# Fitting a minibinder to a TetR family regulator

How does a small protein hold a surface where nonpolar side chains lie among acids and bases? Burying hydrocarbon is favorable, but stripping water from a charge is costly unless a partner replaces it. This site on a TetR family transcriptional regulator from Actinomycetes poses that problem across its helices and a proline-rich loop.

Target sequence: MRSNPERRVALVDAAIEVLARDGARGLTYRAVDEAAGVPIGTATNYFANRDDLLGQASLRIHDRLGPDPAHLDQPPSREFLTKLIRFLRRRLTEDRTGYLALLELRLEATRRPELQQSLTRRVRANLQENLDLHQAAGLPGDRTTALVLYLAIGGLMVEHLTLPDVLDDEPIDELIGTVVRHVIGQSDSTNPSDRTPAAERTPAAGRSQAGQSPGAGSPPEERS

Starting minibinder, 63 residues: DLDDLDEEELKEEAKTNDERFFVNMLIKARRLYAANPSYKELYEVLRKHYKKEFYALRRERKQ

In silico complex, binder last:
């Protein structure tokens, strides 16, 4: 028998499943109860309203999709950034349901000002992490360089995880390396012509203070 | 002050989902620095950002 905290997590994970499978239109208390395998009317006891359900789902997604900071045991550098982006790509692929639910939340936010404000705060915080890591890692370029990298990796993840056959002629991890080299190498005004391998930033996709993917407005786990 | 609180005390300070997000980010930043001290400067910047966001949200909630 589960405790109340475990029941809440199960209901939130069921909500994420419903979002990924049926979109925001399908997300009802009844659908959550059914997906969680609990009696109808159970979810009403855990969520004050639909905005609260969306908010708790968003928080849980962020927690599920992010790396554990304990795995970030290397100093910031160009090589580390590339490895971390590749790790986060793998994490998003393993929890594709969480990623799809995050996309559904972003679309729903265009219709819900409070959700939009909440997600905007989270995404701005993640973008600032990327900018700070870019500087801490000593990477060439400026704020615009870090922003372009953030956006390029985000577009890459959307394509890879929603329409994967568009990019199927090149292994995704090689493509990540190529994108990072192009963005970082082009910002190197002193030695631009002989491409320097790039990409030693903490992840654009992460939960860690070190970065996130462009899809990483997911909820944090309160433990660990 | 949030800097004086451990992880469980921090989690108890958060009352909304947005507040919980930034508390969790602060906790993750602490763990990054604990695992690798070379992240000290990044940690200090992130800590200030996440505290600022948390206090702004708390102020909004109390209005």

The binder meets the target through helix 2, helix 3 and the loop between them. Each mutant is compared with the parent sequence, meaning the best design so far. All structures and binding effects here are computed rather than measured.

## L46Y

It seems that L46Y, placed in the parent sequence, is inconsequential for predicted binding. On helix 3, L46 rests against target E129. Tyrosine keeps that contact, hydrogen bonds to the E129 backbone and reaches target D132. The cost of desolvating its hydroxyl may cancel these gains. Leucine stays.

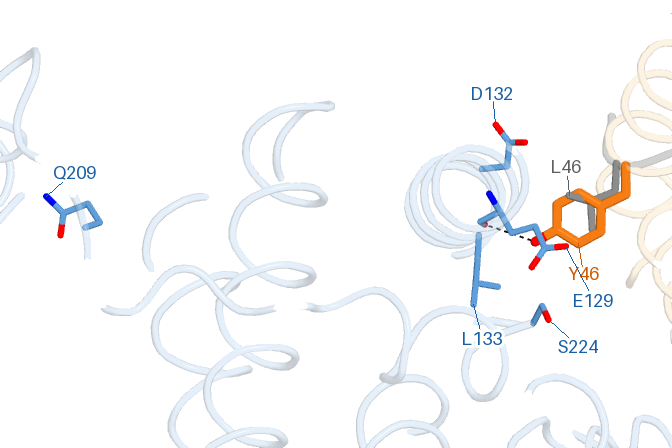
L46Y near target E129, D132 and L133, with the old side chain gray, the new one orange and target residues blue. Here and below, any dashes link polar atoms that lie close in one sampled model; only those that persist from model to model count as bonds in the text.

## R20E + H49F

When R20E + H49F is introduced, the modelled complex is tighter. Binder position 20 reverses charge but still touches target L59. At position 49, phenylalanine keeps histidine's contact with target Q128 and adds A125. A nonpolar ring plausibly suits alanine's methyl group, though either mutation could be responsible. Both enter the parent sequence.

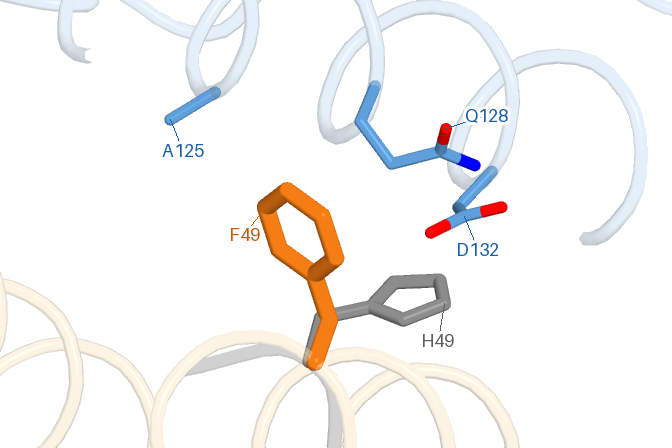
H49F with target A125, Q128 and D132.

## S38F + Y39L

Binding is computed for S38F + Y39L, which hurts it badly. In the binder's loop, S38 only grazes target P75 and P76, whereas Y39 lies against target L72, Q74, P75 and P76 and hydrogen bonds to the Q74 backbone. The mutant cannot be placed reliably. Losing tyrosine's ring and hydroxyl is a likely cause, though added bulk at 38 may contribute. Neither is kept.

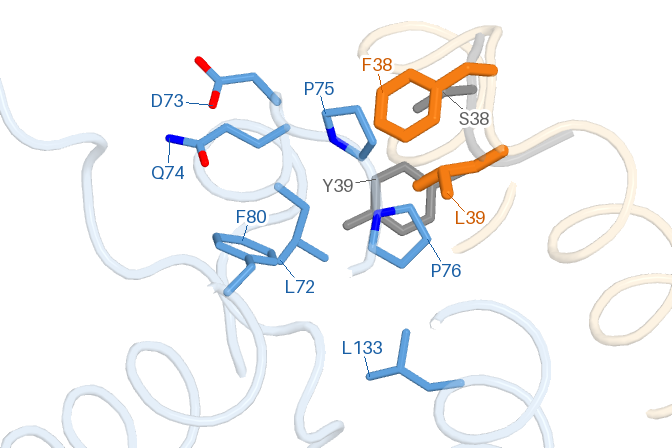
S38F + Y39L laid onto the parent's pose, beside target L72 through P76.

## E20W + S38N

Here's the takeaway for E20W + S38N: predicted binding deteriorates. Tryptophan touches target L59, as glutamate does, and finds no new partner for its large ring. N38 brushes target P75 but no longer P76. These small differences do not explain the decline, and the pair is dropped.

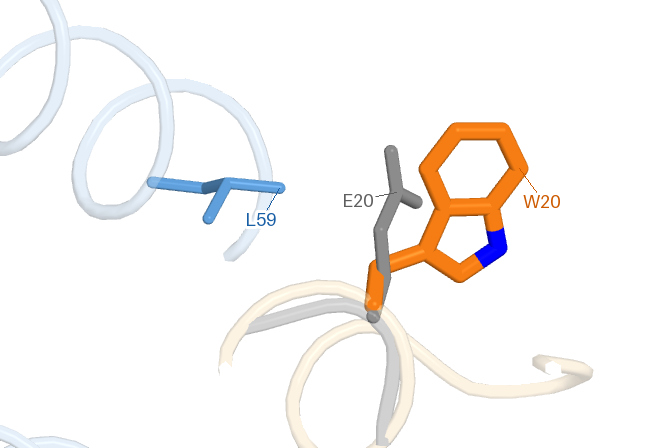
E20W beside target L59.

## D18L + M25N

The D18L + M25N binder is predicted to bind far more weakly than the parent sequence. On helix 2, D18 hydrogen bonds to target S118 and forms salt bridges with target R121 and R122, while M25 leans on target H62. No dependable arrangement emerges for the mutant. Leucine presumably leaves the arginines without a countercharge, although M25N may also matter. The parent stands.

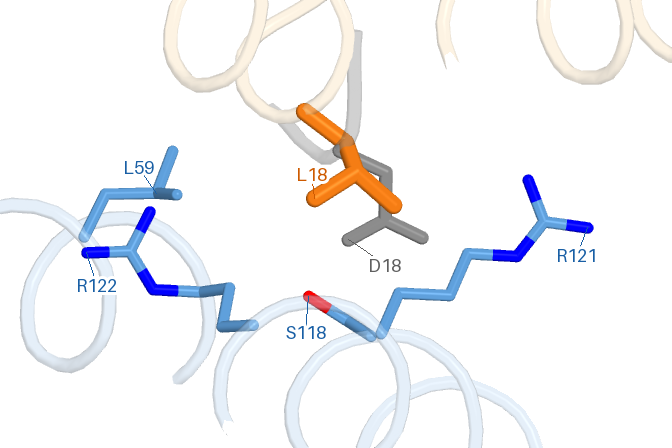
D18L with target S118, R121 and R122.

## L32F

For the L32F mutant, computed affinity falls steeply relative to the parent sequence. L32 sits against target L72, a natural pairing of aliphatic side chains. Phenylalanine loses that contact and merely skims target P69 as the binder shifts. The ring may be hard to accommodate in this sequence context. Leucine is retained.

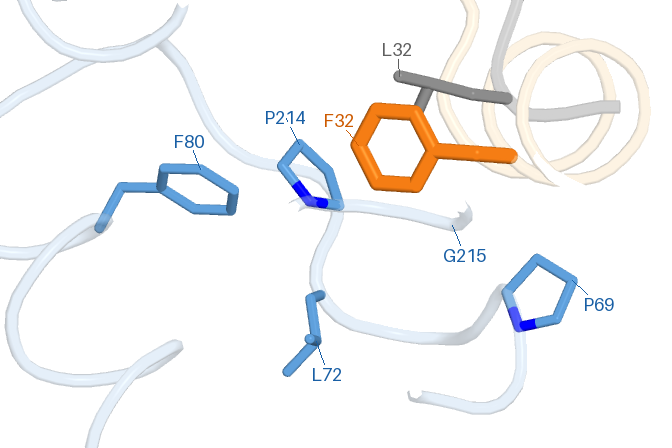
L32F with target P69, L72 and F80.

## D18S

D18S appears highly unfavorable to predicted binding, and the mutant has no trustworthy bound structure. This time the effect belongs to position 18 alone. Serine can hydrogen bond, but it is shorter than aspartate and neutral, which suggests that target S118, R121 and R122 need a carboxylate here. That reading also fits the mutant containing D18L. Aspartate stays.

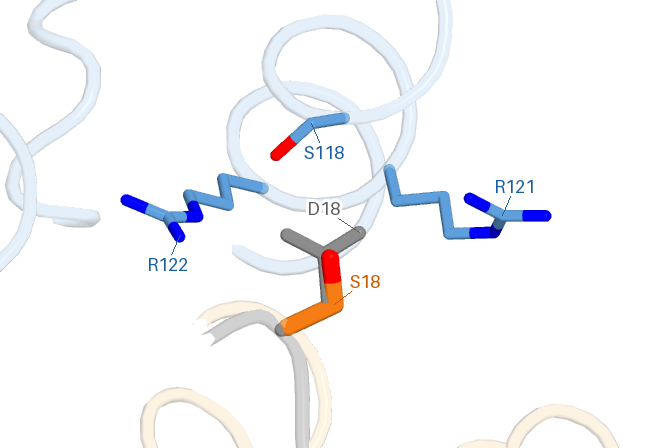
D18S laid onto the parent's pose, with target S118, R121 and R122.

## M25K + R58Q

With M25K + R58Q introduced, the complex is predicted to be tighter. Binder position 25 trades methionine's contact with target H62 for packing and a salt bridge with target E129. Position 58 makes no lasting contact before or after. The new charge pair is therefore the likelier explanation, though it is not tested alone. Both mutations carry forward.

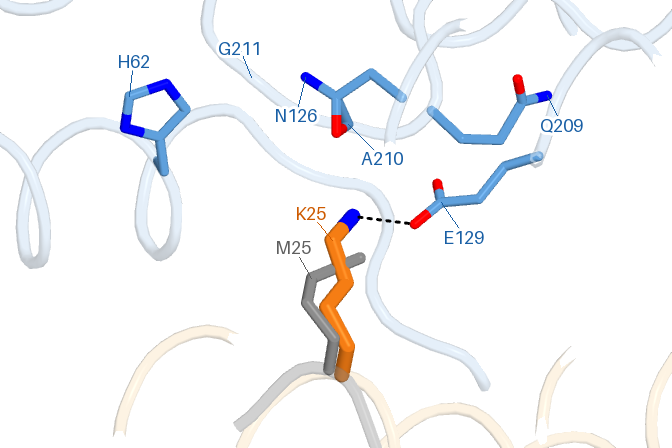
M25K with target H62, N126 and E129.

## N36P + L42I

Modelling N36P + L42I shows that it greatly hurts binding. In the parent, N36 hydrogen bonds to the backbone of target Q74, and L42 nestles against target D132, L133 and A136. The mutant's placement is uncertain. Proline removes the amide and constrains the loop, while isoleucine branches closer to the helix backbone, so either could spoil the fit. Both are discarded.

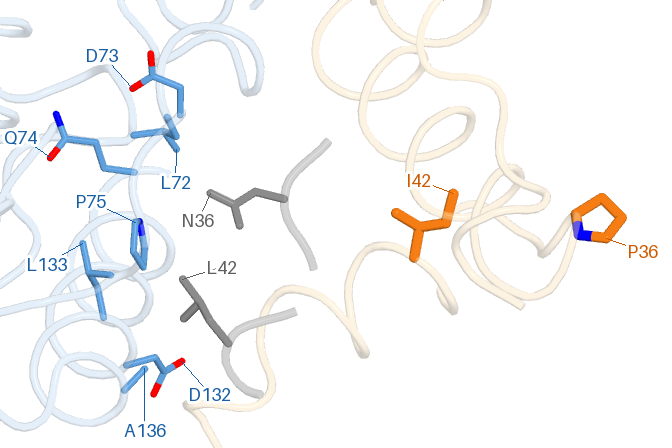
N36P + L42I overlaid on the parent's pose, with target Q74, D132, L133 and A136.

## A34G + N36S

The takeaway for A34G + N36S is that expected binding deteriorates sharply. No convincing complex is found. Serine may be too short to reproduce N36's hydrogen bond to the target Q74 backbone. A34 has no persistent target contact, but glycine there could loosen helix 2. The parent is unchanged.

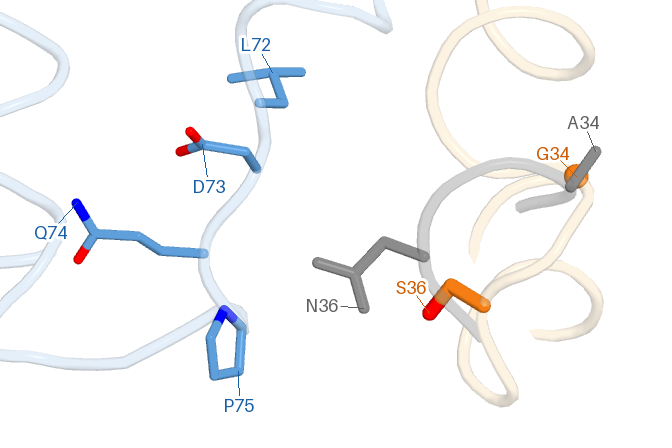
A34G + N36S laid onto the parent's pose, beside target L72 through P75.

## N17A + F21R

The N17A + F21R binder is computed to bind much more weakly than the parent sequence. In the parent, N17 touches target G55 and Q56, and F21 lies among target L59, H62 and R122. The mutant has no reliable docking position. Arginine would replace a nonpolar ring with a positive charge near target R122, a plausible penalty, while alanine shortens the reach of position 17. Neither is adopted.

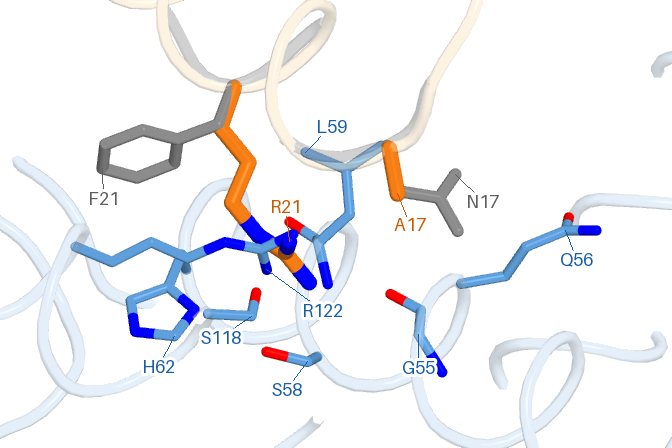
N17A + F21R overlaid on the parent's pose, with target G55, Q56, L59, H62 and R122.

## E20R + K28F

For the E20R + K28F mutant, predicted affinity stays about level. Position 20 still touches target L59. F28 gives up lysine's salt bridge with target D63 and spreads over target P67, D68, P69, L72 and R207. Meanwhile, binder N36 loses its hydrogen bond to target Q74, and binder Y39 loses packing against Q74 and P75. Gains and losses seem to cancel, and the parent stands.

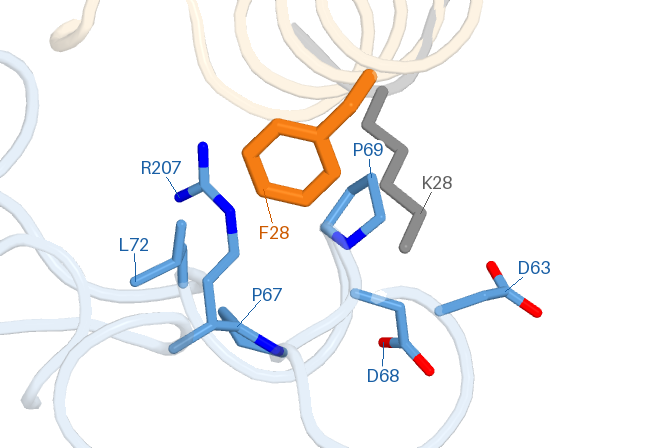
K28F with target D63, P67, D68, P69, L72 and R207.

## L42K + V45M

In the parent sequence, L42K + V45M seems strongly unfavorable to modelled binding. Lysine leaves leucine's patch on target D132, L133 and A136 and hydrogen bonds to the target L72 backbone instead. M45 touches target D132, as valine does. Binder N36 loses its bond to target Q74, and binder S38 its contact with P75. Lost nonpolar packing and a disturbed loop probably outweigh the new bond. The pair is dropped.

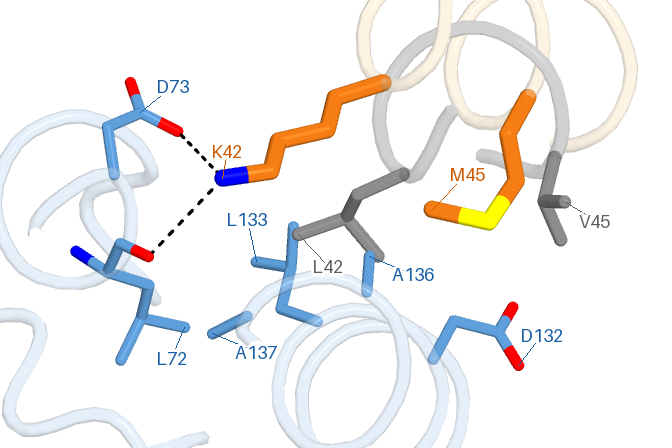
L42K + V45M with target L72, D132, L133 and A136.

## F49R

When F49R is introduced, the computed complex is tighter. Arginine gives up the ring's contact with target A125, keeps Q128 and forms a salt bridge with target D132. Elsewhere, binder N36 gains contact with target D73, while binder K25, S38 and V45 lose packing against target E129, P75 and D132, respectively. The charge pair apparently more than covers these losses. R49 joins the parent sequence.

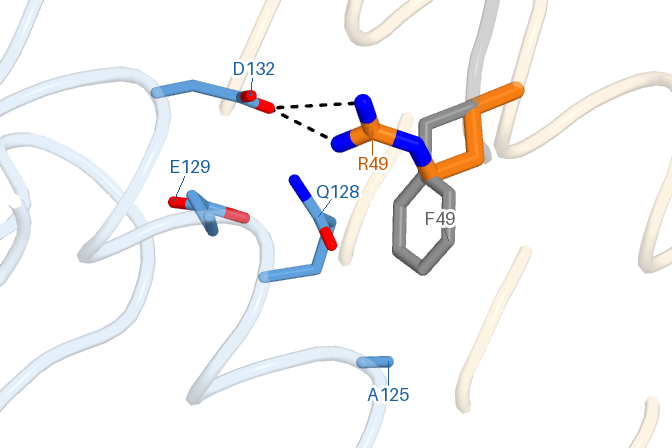
F49R with target A125, Q128, E129 and D132.

## L32F + S38K

Binding is modelled for L32F + S38K, which neither helps nor hurts it appreciably. The binder shifts, with F32 keeping contact with target L72 and position 38 grazing L72 instead of the prolines. Binder N17 and Y39 gain contacts with target G55 and A136, and binder E60 pairs with target R121. In exchange, binder F21 leaves target A125, K28 loses its salt bridge to target D63, and N36 its bond to the target D73 backbone.

Phenylalanine at 32 is thus tolerated here, perhaps through S38K or the mutations adopted since it was first tried. The parent is retained.

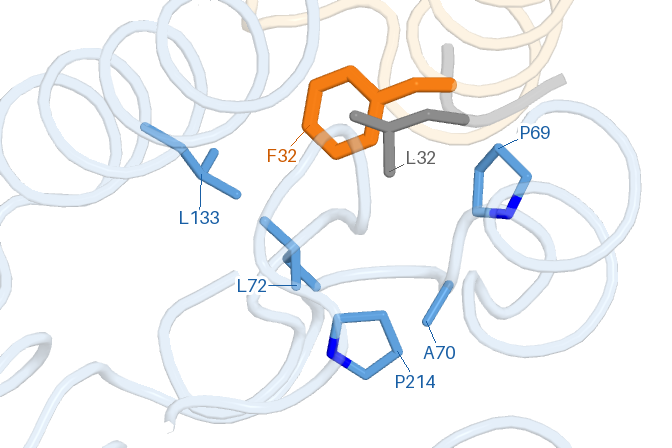
L32F with target P69, A70, L72 and L133.

## What this target wants from a binder

The best design is the F49R mutant, which differs from the start by R20E + M25K + H49R + R58Q. It is predicted to bind far better than the starting binder, and its interface is modelled with confidence.

Final sequence: DLDDLDEEELKEEAKTNDEEFFVNKLIKARRLYAANPSYKELYEVLRKRYKKEFYALQRERKQ

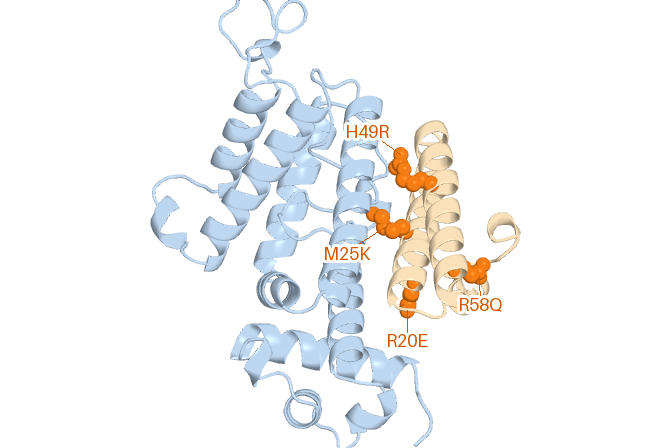
The final complex, with the target pale blue, the binder pale orange and side chains that differ from the start as orange spheres.

On binder helix 2, the predictions favor aspartate at 18, facing target S118, R121 and R122. Nearby, aromatic F21 covers target L59 and H62, and F22 lies against target R121 and A125. Leucine at 32 suits target L72, whereas a ring there depends on context.

For the target's acidic stretch, the predictions favor long, positive side chains: R49 toward target D132 and probably K25 toward target E129. Nonpolar packing accompanies them, with leucine apparently preferred at 42 and either leucine or tyrosine acceptable at 46. In the binder's loop, N36 and Y39 supply an amide and a phenol that hydrogen bond to the target backbone.

The predictions argue against removing the charge at 18. More tentatively, because those mutations come in pairs, they discourage placing a charge at 21 or 42 and replacing N36 or Y39. Extra contact alone does not ensure better predicted binding, particularly when it costs existing salt bridges or hydrogen bonds.